The nanobody covers a patch of the ribosomal processing cysteine protease Prp from Erysipelotrichia where a helix lies beside a strand, offering both hydrophobic side chains and exposed backbone.

Target sequence: MIKVTCEVKNSQIASLEIKGHAQSAEPGQDLVCSAVSAVTFGGLNALRNTQQNLNVEVQEGYVLITRSGEVESADEVVLTTILTQLETIARDYPKYVKILQKGKLKQ

Starting nanobody: EVQLVESGGGVVQPGGSLRLSCVASRITFSQAYMAWYRQTPGNQRDWLATILRGGNAFYADSVKGRFTVSRDNAKNTVYLQMNSLRPEDTALYYCRDLQGRYWGQGTLVTVSS

Here is the predicted structure of the unmutated complex.
């Protein structure tokens, strides 16, 4: 089970936590883990973080992104894109991915 | 089988610098997400830094600004440049392929006056 926890403050992502056991060899789980990995690490690789107001922890089976201040618009788009793609995976594979969101993003 | 070999550890005075190396074999290194950890006796391994295949790097708060991770894909090597070393940086340092299950043997760093 991959668990995604997103905290939203002032209509902006304040934190995004992605954790779970990605090491199972079950066929369906391998596909979903690969998709989550691609979305997560692709997004991390796209972050510019020029103002250094994103703190990112990256460990085996664990990613935590936290905001400490204003974030440039390109990185706001990256963060919301990560979340949207994870939501798409969770809708199609609810057995393997769960998302908890606290707070609401503007449309 | 995957092998990760750390080197470059040693004894250094506070304020000093060391550069650790980790050579990986039998992995597609250019596609690997590589990380550094350290461990003191009786404690779990602490995450220090991760470098993604595209070169973006992320650091634990305790080492941000003092440590720099880098990679050389032609040599299948990840580096940890450690500056402004403190006695609390004394530990056994490990590298890891985050997508694999293997640890290296570690390289010992001792910071003492």
């Amino acid at each position: 089970m991959i668990k995604v926890t997103c905290e939203v403050k002032n209509s902006q992502i304040a934190s995004l936590e992605i954790k779970g056991h990605a090491q199972s060899a079950e066929p369906g789980q391998d596909l979903v883990c690969s998709a989550v990995s691609a979305v997560t690490f692709g997004g991390l690789n796209a972050l510019r973080n020029t103002q250094q107001n994103l703190n990112v922890e990256v460990q085996e089976g664990y990613v935590l992104i936290t905001r400490s201040g204003e974030v440039e618009s390109a990185d706001e788009v990256v963060l919301t894109t990560i979340l949207t793609q994870l939501e798409t995976i969770a809708r199609d594979y609810p057995k393997y991915v769960k998302i908890l969101q606290k707070g609401k993003l503007k449309q | 089988e995957v092998q990760l070999v750390e080197s470059g550890g040693g004894v250094v005075q506070p304020g000093g610098s060391l550069r650790l190396s980790c050579v990986a074999s039998r992995i597609t290194f250019s596609q690997a997400y590589m990380a550094w950890y350290r461990q003191t006796p009786g404690n779990q391994r602490d995450w220090l830094a991760t470098i993604l295949r595209g070169g973006n790097a992320f650091y634990a708060d305790s080492v941000k600004g003092r440590f720099t991770v880098s990679r050389d894909n032609a040599k299948n090597t990840v580096y940890l440049q450690m500056n402004s070393l403190r006695p609390e940086d004394t530990a056994l340092y490990y590298c890891r392929d985050l997508q694999g299950r293997y640890w290296g043997q570690g390289t010992l760093v001792t910071v003492s006056s």

Structures and outcomes alike are computed rather than measured, with each effect judged by comparing predicted interfaces. Numbering is sequential along each chain and follows no antibody scheme.

At the target helix, the binder's Tyr33 and Leu52 lie against Phe41, while its Asn56 hydrogen-bonds to the backbone. Its Phe58 spans helix and strand, and its Trp47, Thr50 and Leu98 line the strand.

## Variant 1: N56L/F58L

With N56L/F58L in CDR2, the design ranks far worse than the start. Asn56 normally hydrogen-bonds to the backbone of target Leu44, Asn45 and Leu47, and Phe58 covers target Leu44, Val56 and Val58. The variant cannot be placed reliably, perhaps because leucine supplies neither the amide nor the broad ring.

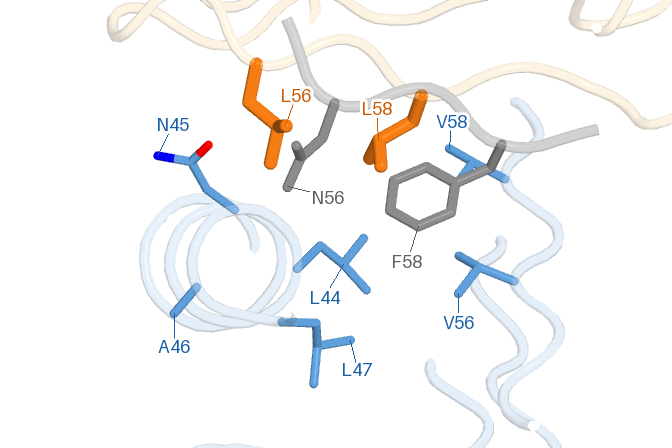
N56L/F58L, with old side chains gray, new ones orange, and target residues including Leu44, Asn45 and Val58 blue. In every panel, a dashed line is a polar contact in that particular model; only those that persist from model to model count as bonds in the text.

## Variant 2: Y33D/G54Q

Y33D/G54Q leaves the ranking essentially unchanged, so the start remains the running best. In CDR1, Asp33 keeps the contact with target Phe41 and adds a hydrogen bond to Asn45, which also bonds to the binder's backbone at Arg53 and Gln54. However, the pose shifts and Asn56 loses its bonds to target Leu44 and Asn45. Gains and losses seem to cancel.

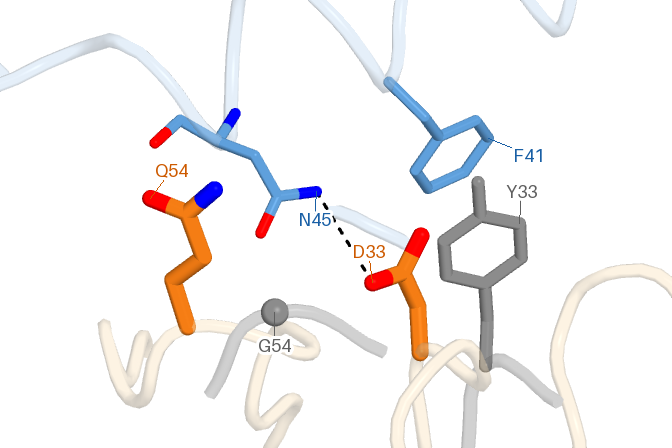
Y33D/G54Q beside target Phe41 and Asn45.

## Variant 3: L52E/L98I

For L52E/L98I, the predicted effect is negative. Leu52 lies against target Phe41, Leu44 and Asn45, whereas Glu52, in a different pose, only grazes Val56. In CDR3, position 98 trades target Glu60 for Phe41 and Val58 while keeping Gln59. A carboxylate probably suits the largely hydrophobic helix patch poorly, though either mutation could contribute.

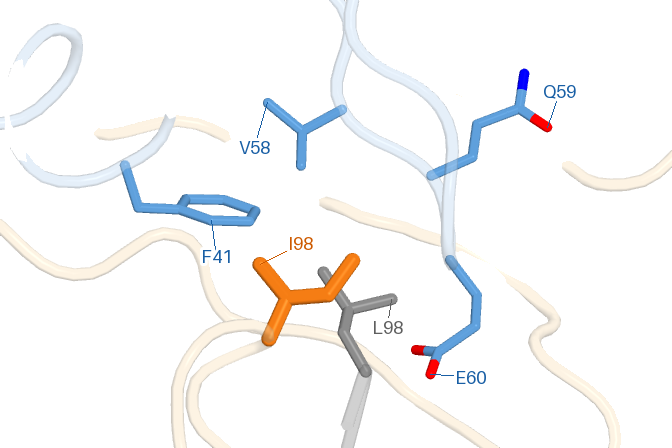
L98I with target Phe41, Val58, Gln59 and Glu60.

## Variant 4: F58I/Y59V

The CDR2 pair F58I/Y59V ranks far worse and yields no trustworthy pose. Tyr59 only brushes target Asn55 and Val56, but may support its own strand. Isoleucine at 58 plausibly cannot bridge target Leu44, Val56 and Val58 as the phenyl ring does.

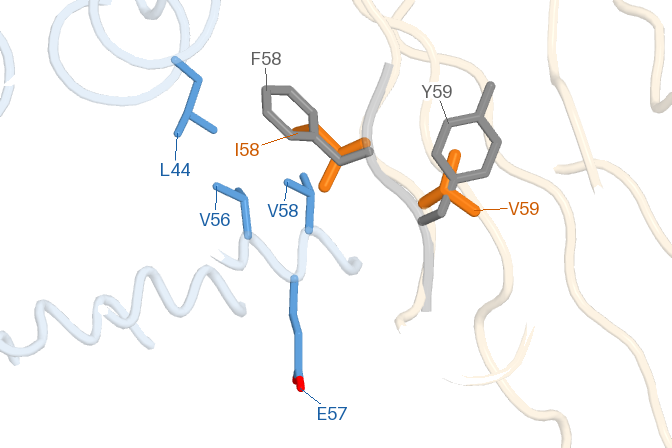
F58I/Y59V laid onto the earlier pose, near target Leu44, Val56 and Val58.

## Variant 5: L52H/G54Q/L98N/R101S

Together, L52H/G54Q/L98N/R101S have a strongly negative predicted effect, and the binder's position becomes uncertain. Gly54 and Arg101 make little contact beforehand, so suspicion falls on the leucines. Polar replacements would remove hydrophobic cover from the target helix at binder position 52, and from target Gln59 and Glu60 at position 98.

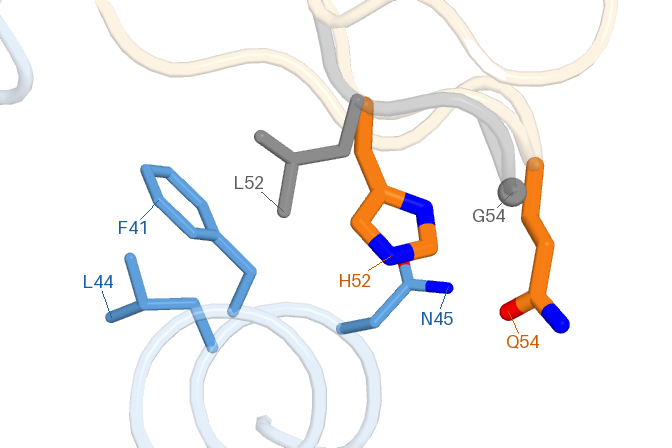
L52H/G54Q superimposed on the earlier pose, with target Phe41, Leu44 and Asn45.

## Variant 6: G54L/G55Q

G54L/G55Q, in the CDR2 turn, ranks about level with the start and is not kept. Leu54 rests against target Asn45, which glycine hardly reaches, while Gln55 finds no consistent partner. The added contact brings no net benefit in this pairing.

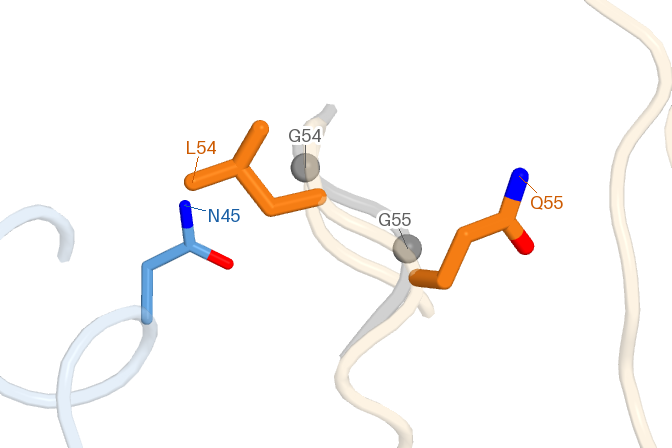
G54L/G55Q next to target Asn45.

## Variant 7: Y33F/G55S

The Y33F/G55S variant ranks worse. Phe33 meets target Phe41 just as tyrosine does, and Ser55 loses glycine's faint touch on Asn45. Nearby, binder Leu52 comes off Phe41 and Asn56 no longer nestles against Asn45. That suggests a small disturbance of CDR2, which either mutation might cause.

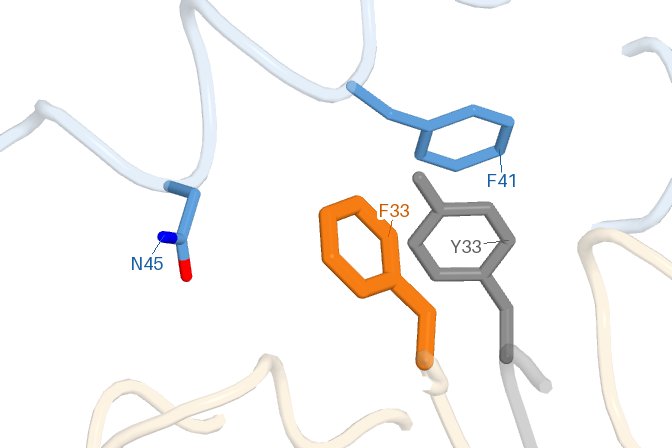
Y33F with target Phe41 and Asn45.

## Variant 8: G54L/G100T

G54L/G100T has a positive predicted effect and becomes the running best. Leu54 again lies against target Asn45. In CDR3, Thr100 gives up a marginal contact with target Glu60, while Leu98 now also reaches Val58. Threonine may restrain the loop helpfully, or Gln55 may have masked a benefit of Leu54 in variant 6. These pairings cannot separate the two.

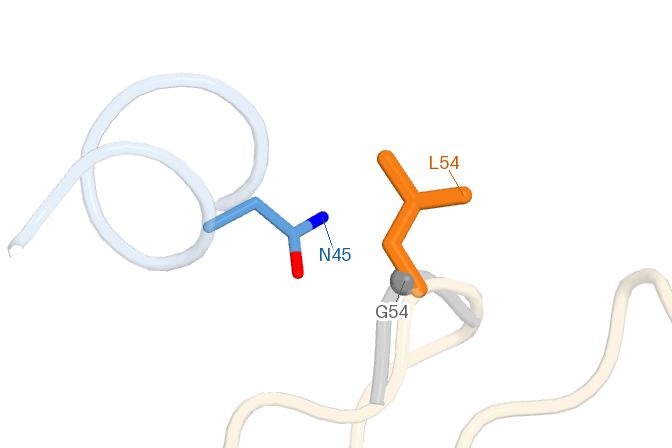
G54L beside target Asn45.

## Variant 9: L52V/L98T

L52V/L98T ranks far worse than the new running best, with no dependable placement. Leu52 reaches target Phe41, Leu44 and Asn45, and Leu98 runs along Val58 to Glu60. The shorter, beta-branched replacements probably fall short of those surfaces, even though valine is hydrophobic.

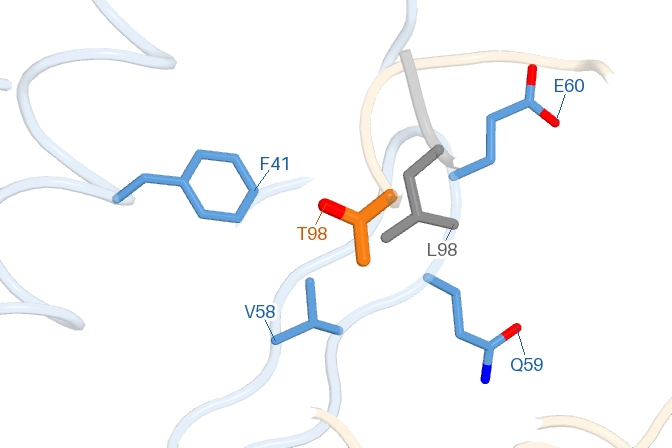
L98T near target Phe41, Val58, Gln59 and Glu60.

## Variant 10: T50W/N56W

The predicted effect of T50W/N56W is strongly negative, and no clear pose emerges. Both original CDR2 residues hydrogen-bond to target backbone, Thr50 at Val58 and Asn56 around the helix end. Indole rings are likely too bulky to reproduce these close polar contacts.

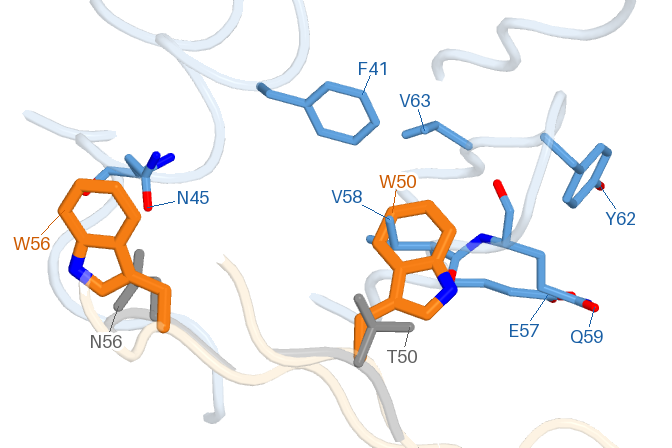
T50W/N56W laid onto the earlier pose, with target residues including Phe41, Asn45 and Val58.

## Variant 11: T50I/L98F

With T50I/L98F, the design ranks far worse. Ile50 still touches target Val58 but has no hydroxyl to bond to its backbone. Phe98 leaves target Gln59 and Glu60 for Phe41, which binder Leu52 no longer contacts. The framework hydrogen bonds from Trp47 to target Val58 and from Tyr37 to target Gln59 also vanish, suggesting a poorer fit along the strand.

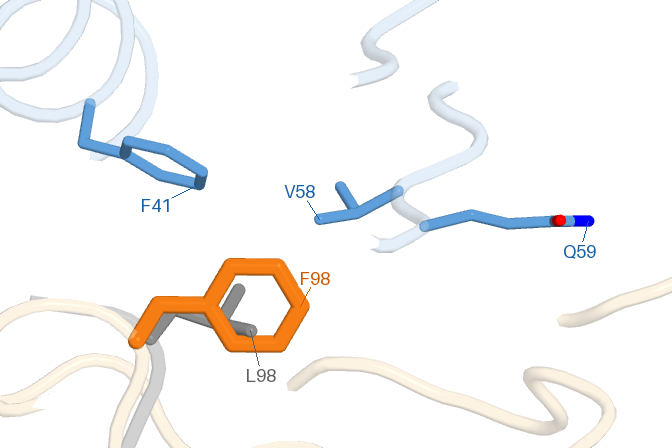
L98F with target Phe41, Val58 and Gln59, the old binder laid onto the new pose.

## Variant 12: Y33R/L52Y

Y33R/L52Y has a large negative predicted effect and leaves the docking unresolved. Both original side chains lean on target Phe41. Arginine brings a charge to that hydrophobic spot, and tyrosine may crowd the space that leucine fills beside target Leu44 and Asn45.

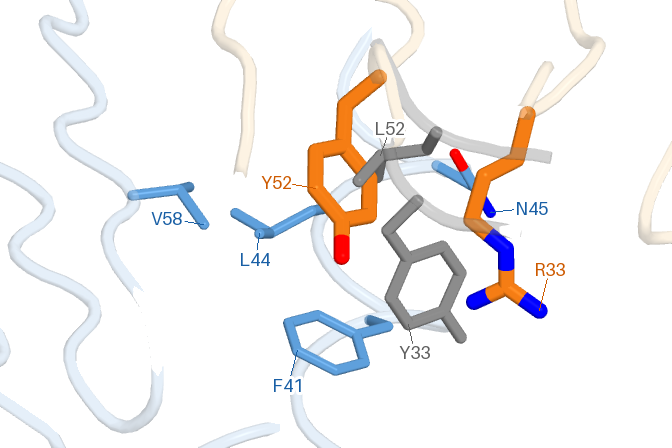
Y33R/L52Y with target Phe41, Leu44, Asn45 and Val58.

## Variant 13: Q31K/Y33I

The CDR1 pair Q31K/Y33I ranks better and is carried forward. Position 31 has no persistent target contact before or after. Ile33 takes over tyrosine's place against target Phe41, although binder Leu52 loses touch with that ring. A compact aliphatic side chain may fit well here, but the contacts do not explain the gain.

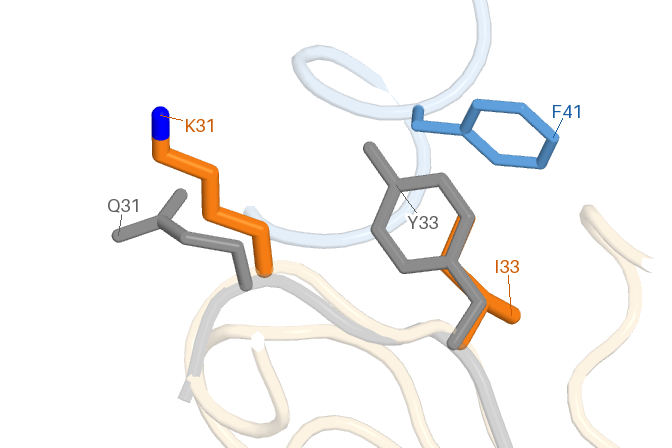
Q31K/Y33I with target Phe41.

## Variant 14: T28D/R96Q/Q99T/R101G

For T28D/R96Q/Q99T/R101G, the predicted effect is positive, and all four mutations join the running best. In the preceding design, CDR3's Arg96 and Arg101 both form salt bridges with target Glu60. Now Gln96 hydrogen-bonds to it, Gly101 scarcely reaches it, and binder Leu52 regains Phe41. Positions 28 and 99 remain without stable contacts. Exposed salt bridges often yield little after desolvation, so a neutral partner may suffice, though no single mutation can be credited.

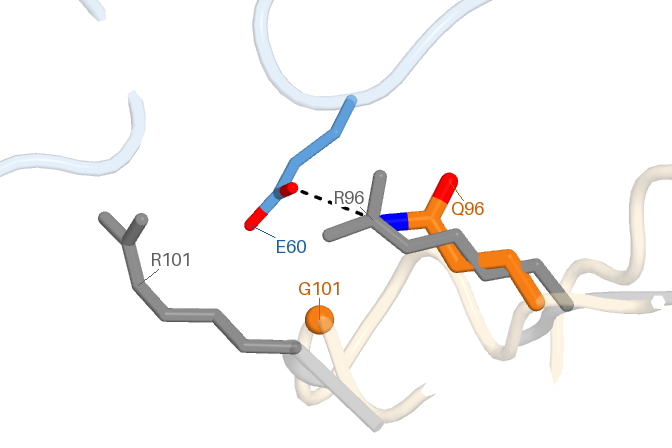
R96Q/R101G around target Glu60.

## Variant 15: T50S/G101Y

T50S/G101Y ranks worse. Ser50 preserves both the backbone hydrogen bond and the contact with target Val58, and Tyr101 settles against Glu60. Yet binder Tyr37 loses its bond to Gln59, and Leu52 slips off Phe41. Threonine's methyl may help seat the interface, or the new ring may nudge it.

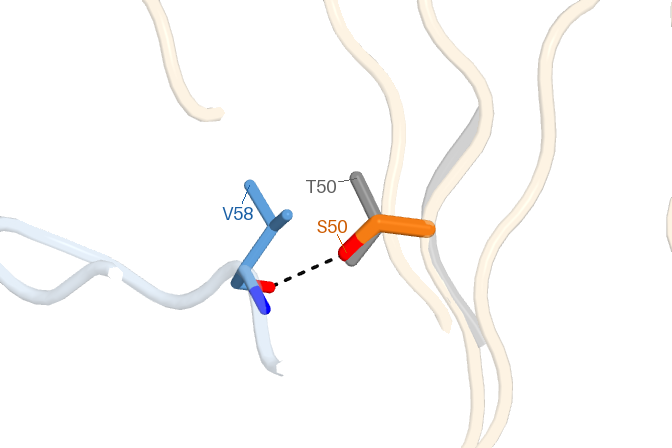
T50S beside target Val58.

## Variant 16: T50F/F58Y

The predicted effect of T50F/F58Y is strongly negative. Phe50 lies on target Val56 and Val58 without the backbone bond. Tyr58 bonds to target Asn49 and contacts Asn55 and Val56, leaving Leu44, Val58 and the target's own Thr50. The shifted binder gains contacts at Asn45 but loses the strand hydrogen bonds from its Tyr37 and Trp47, apparently a poor exchange.

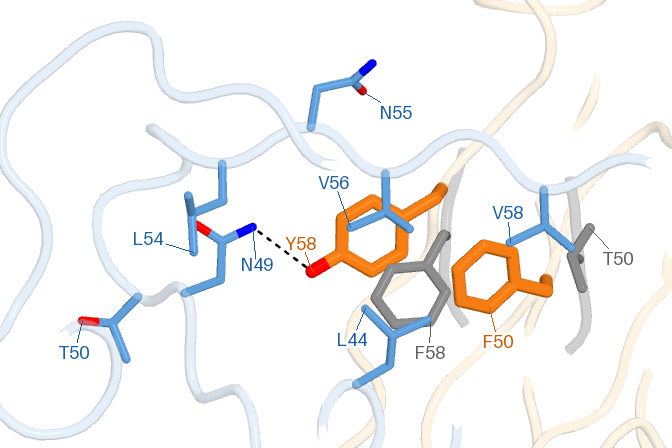
T50F/F58Y with target residues including Leu44, Asn49, Val56 and Val58.

## The resulting design

The overall best is variant 14, carrying T28D/Q31K/Y33I/G54L/R96Q/Q99T/G100T/R101G. It ranks far better than the start, and its interface is confidently predicted.

Final sequence: EVQLVESGGGVVQPGGSLRLSCVASRIDFSKAIMAWYRQTPGNQRDWLATILRLGNAFYADSVKGRFTVSRDNAKNTVYLQMNSLRPEDTALYYCQDLTTGYWGQGTLVTVSS

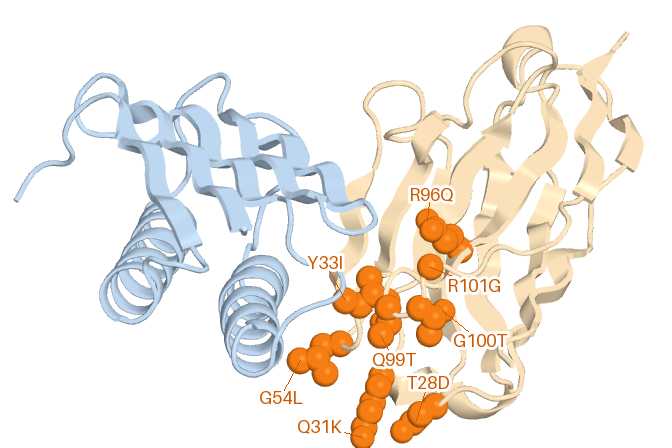
The final complex, with the target pale blue, the binder pale orange, and side chains that differ from the start as orange spheres.

## What this target wants

The predictions favor hydrogen bonds to exposed target backbone, flanked by well-fitted hydrophobic side chains. The binder's Trp47 and small, hydroxyl-bearing Thr50 engage the strand at Val58, its Tyr37 bonds to Gln59, and its Asn56 amide meets the helix end. Around them, the preferred binder has phenylalanine at 58 and leucines at 52 and 98.

The binder's edges allow more freedom, accepting isoleucine at 33 against target Phe41, leucine at 54 against Asn45, and neutral glutamine at 96 beside Glu60.

The predictions disfavor bulky residues at binder position 50, loss of the amide at 56, and changes in shape or polarity at 52, 58 and 98. Every variant altering one of these five positions ranks worse, although each carries several mutations, so the case is stronger for preserving the group than for any one member.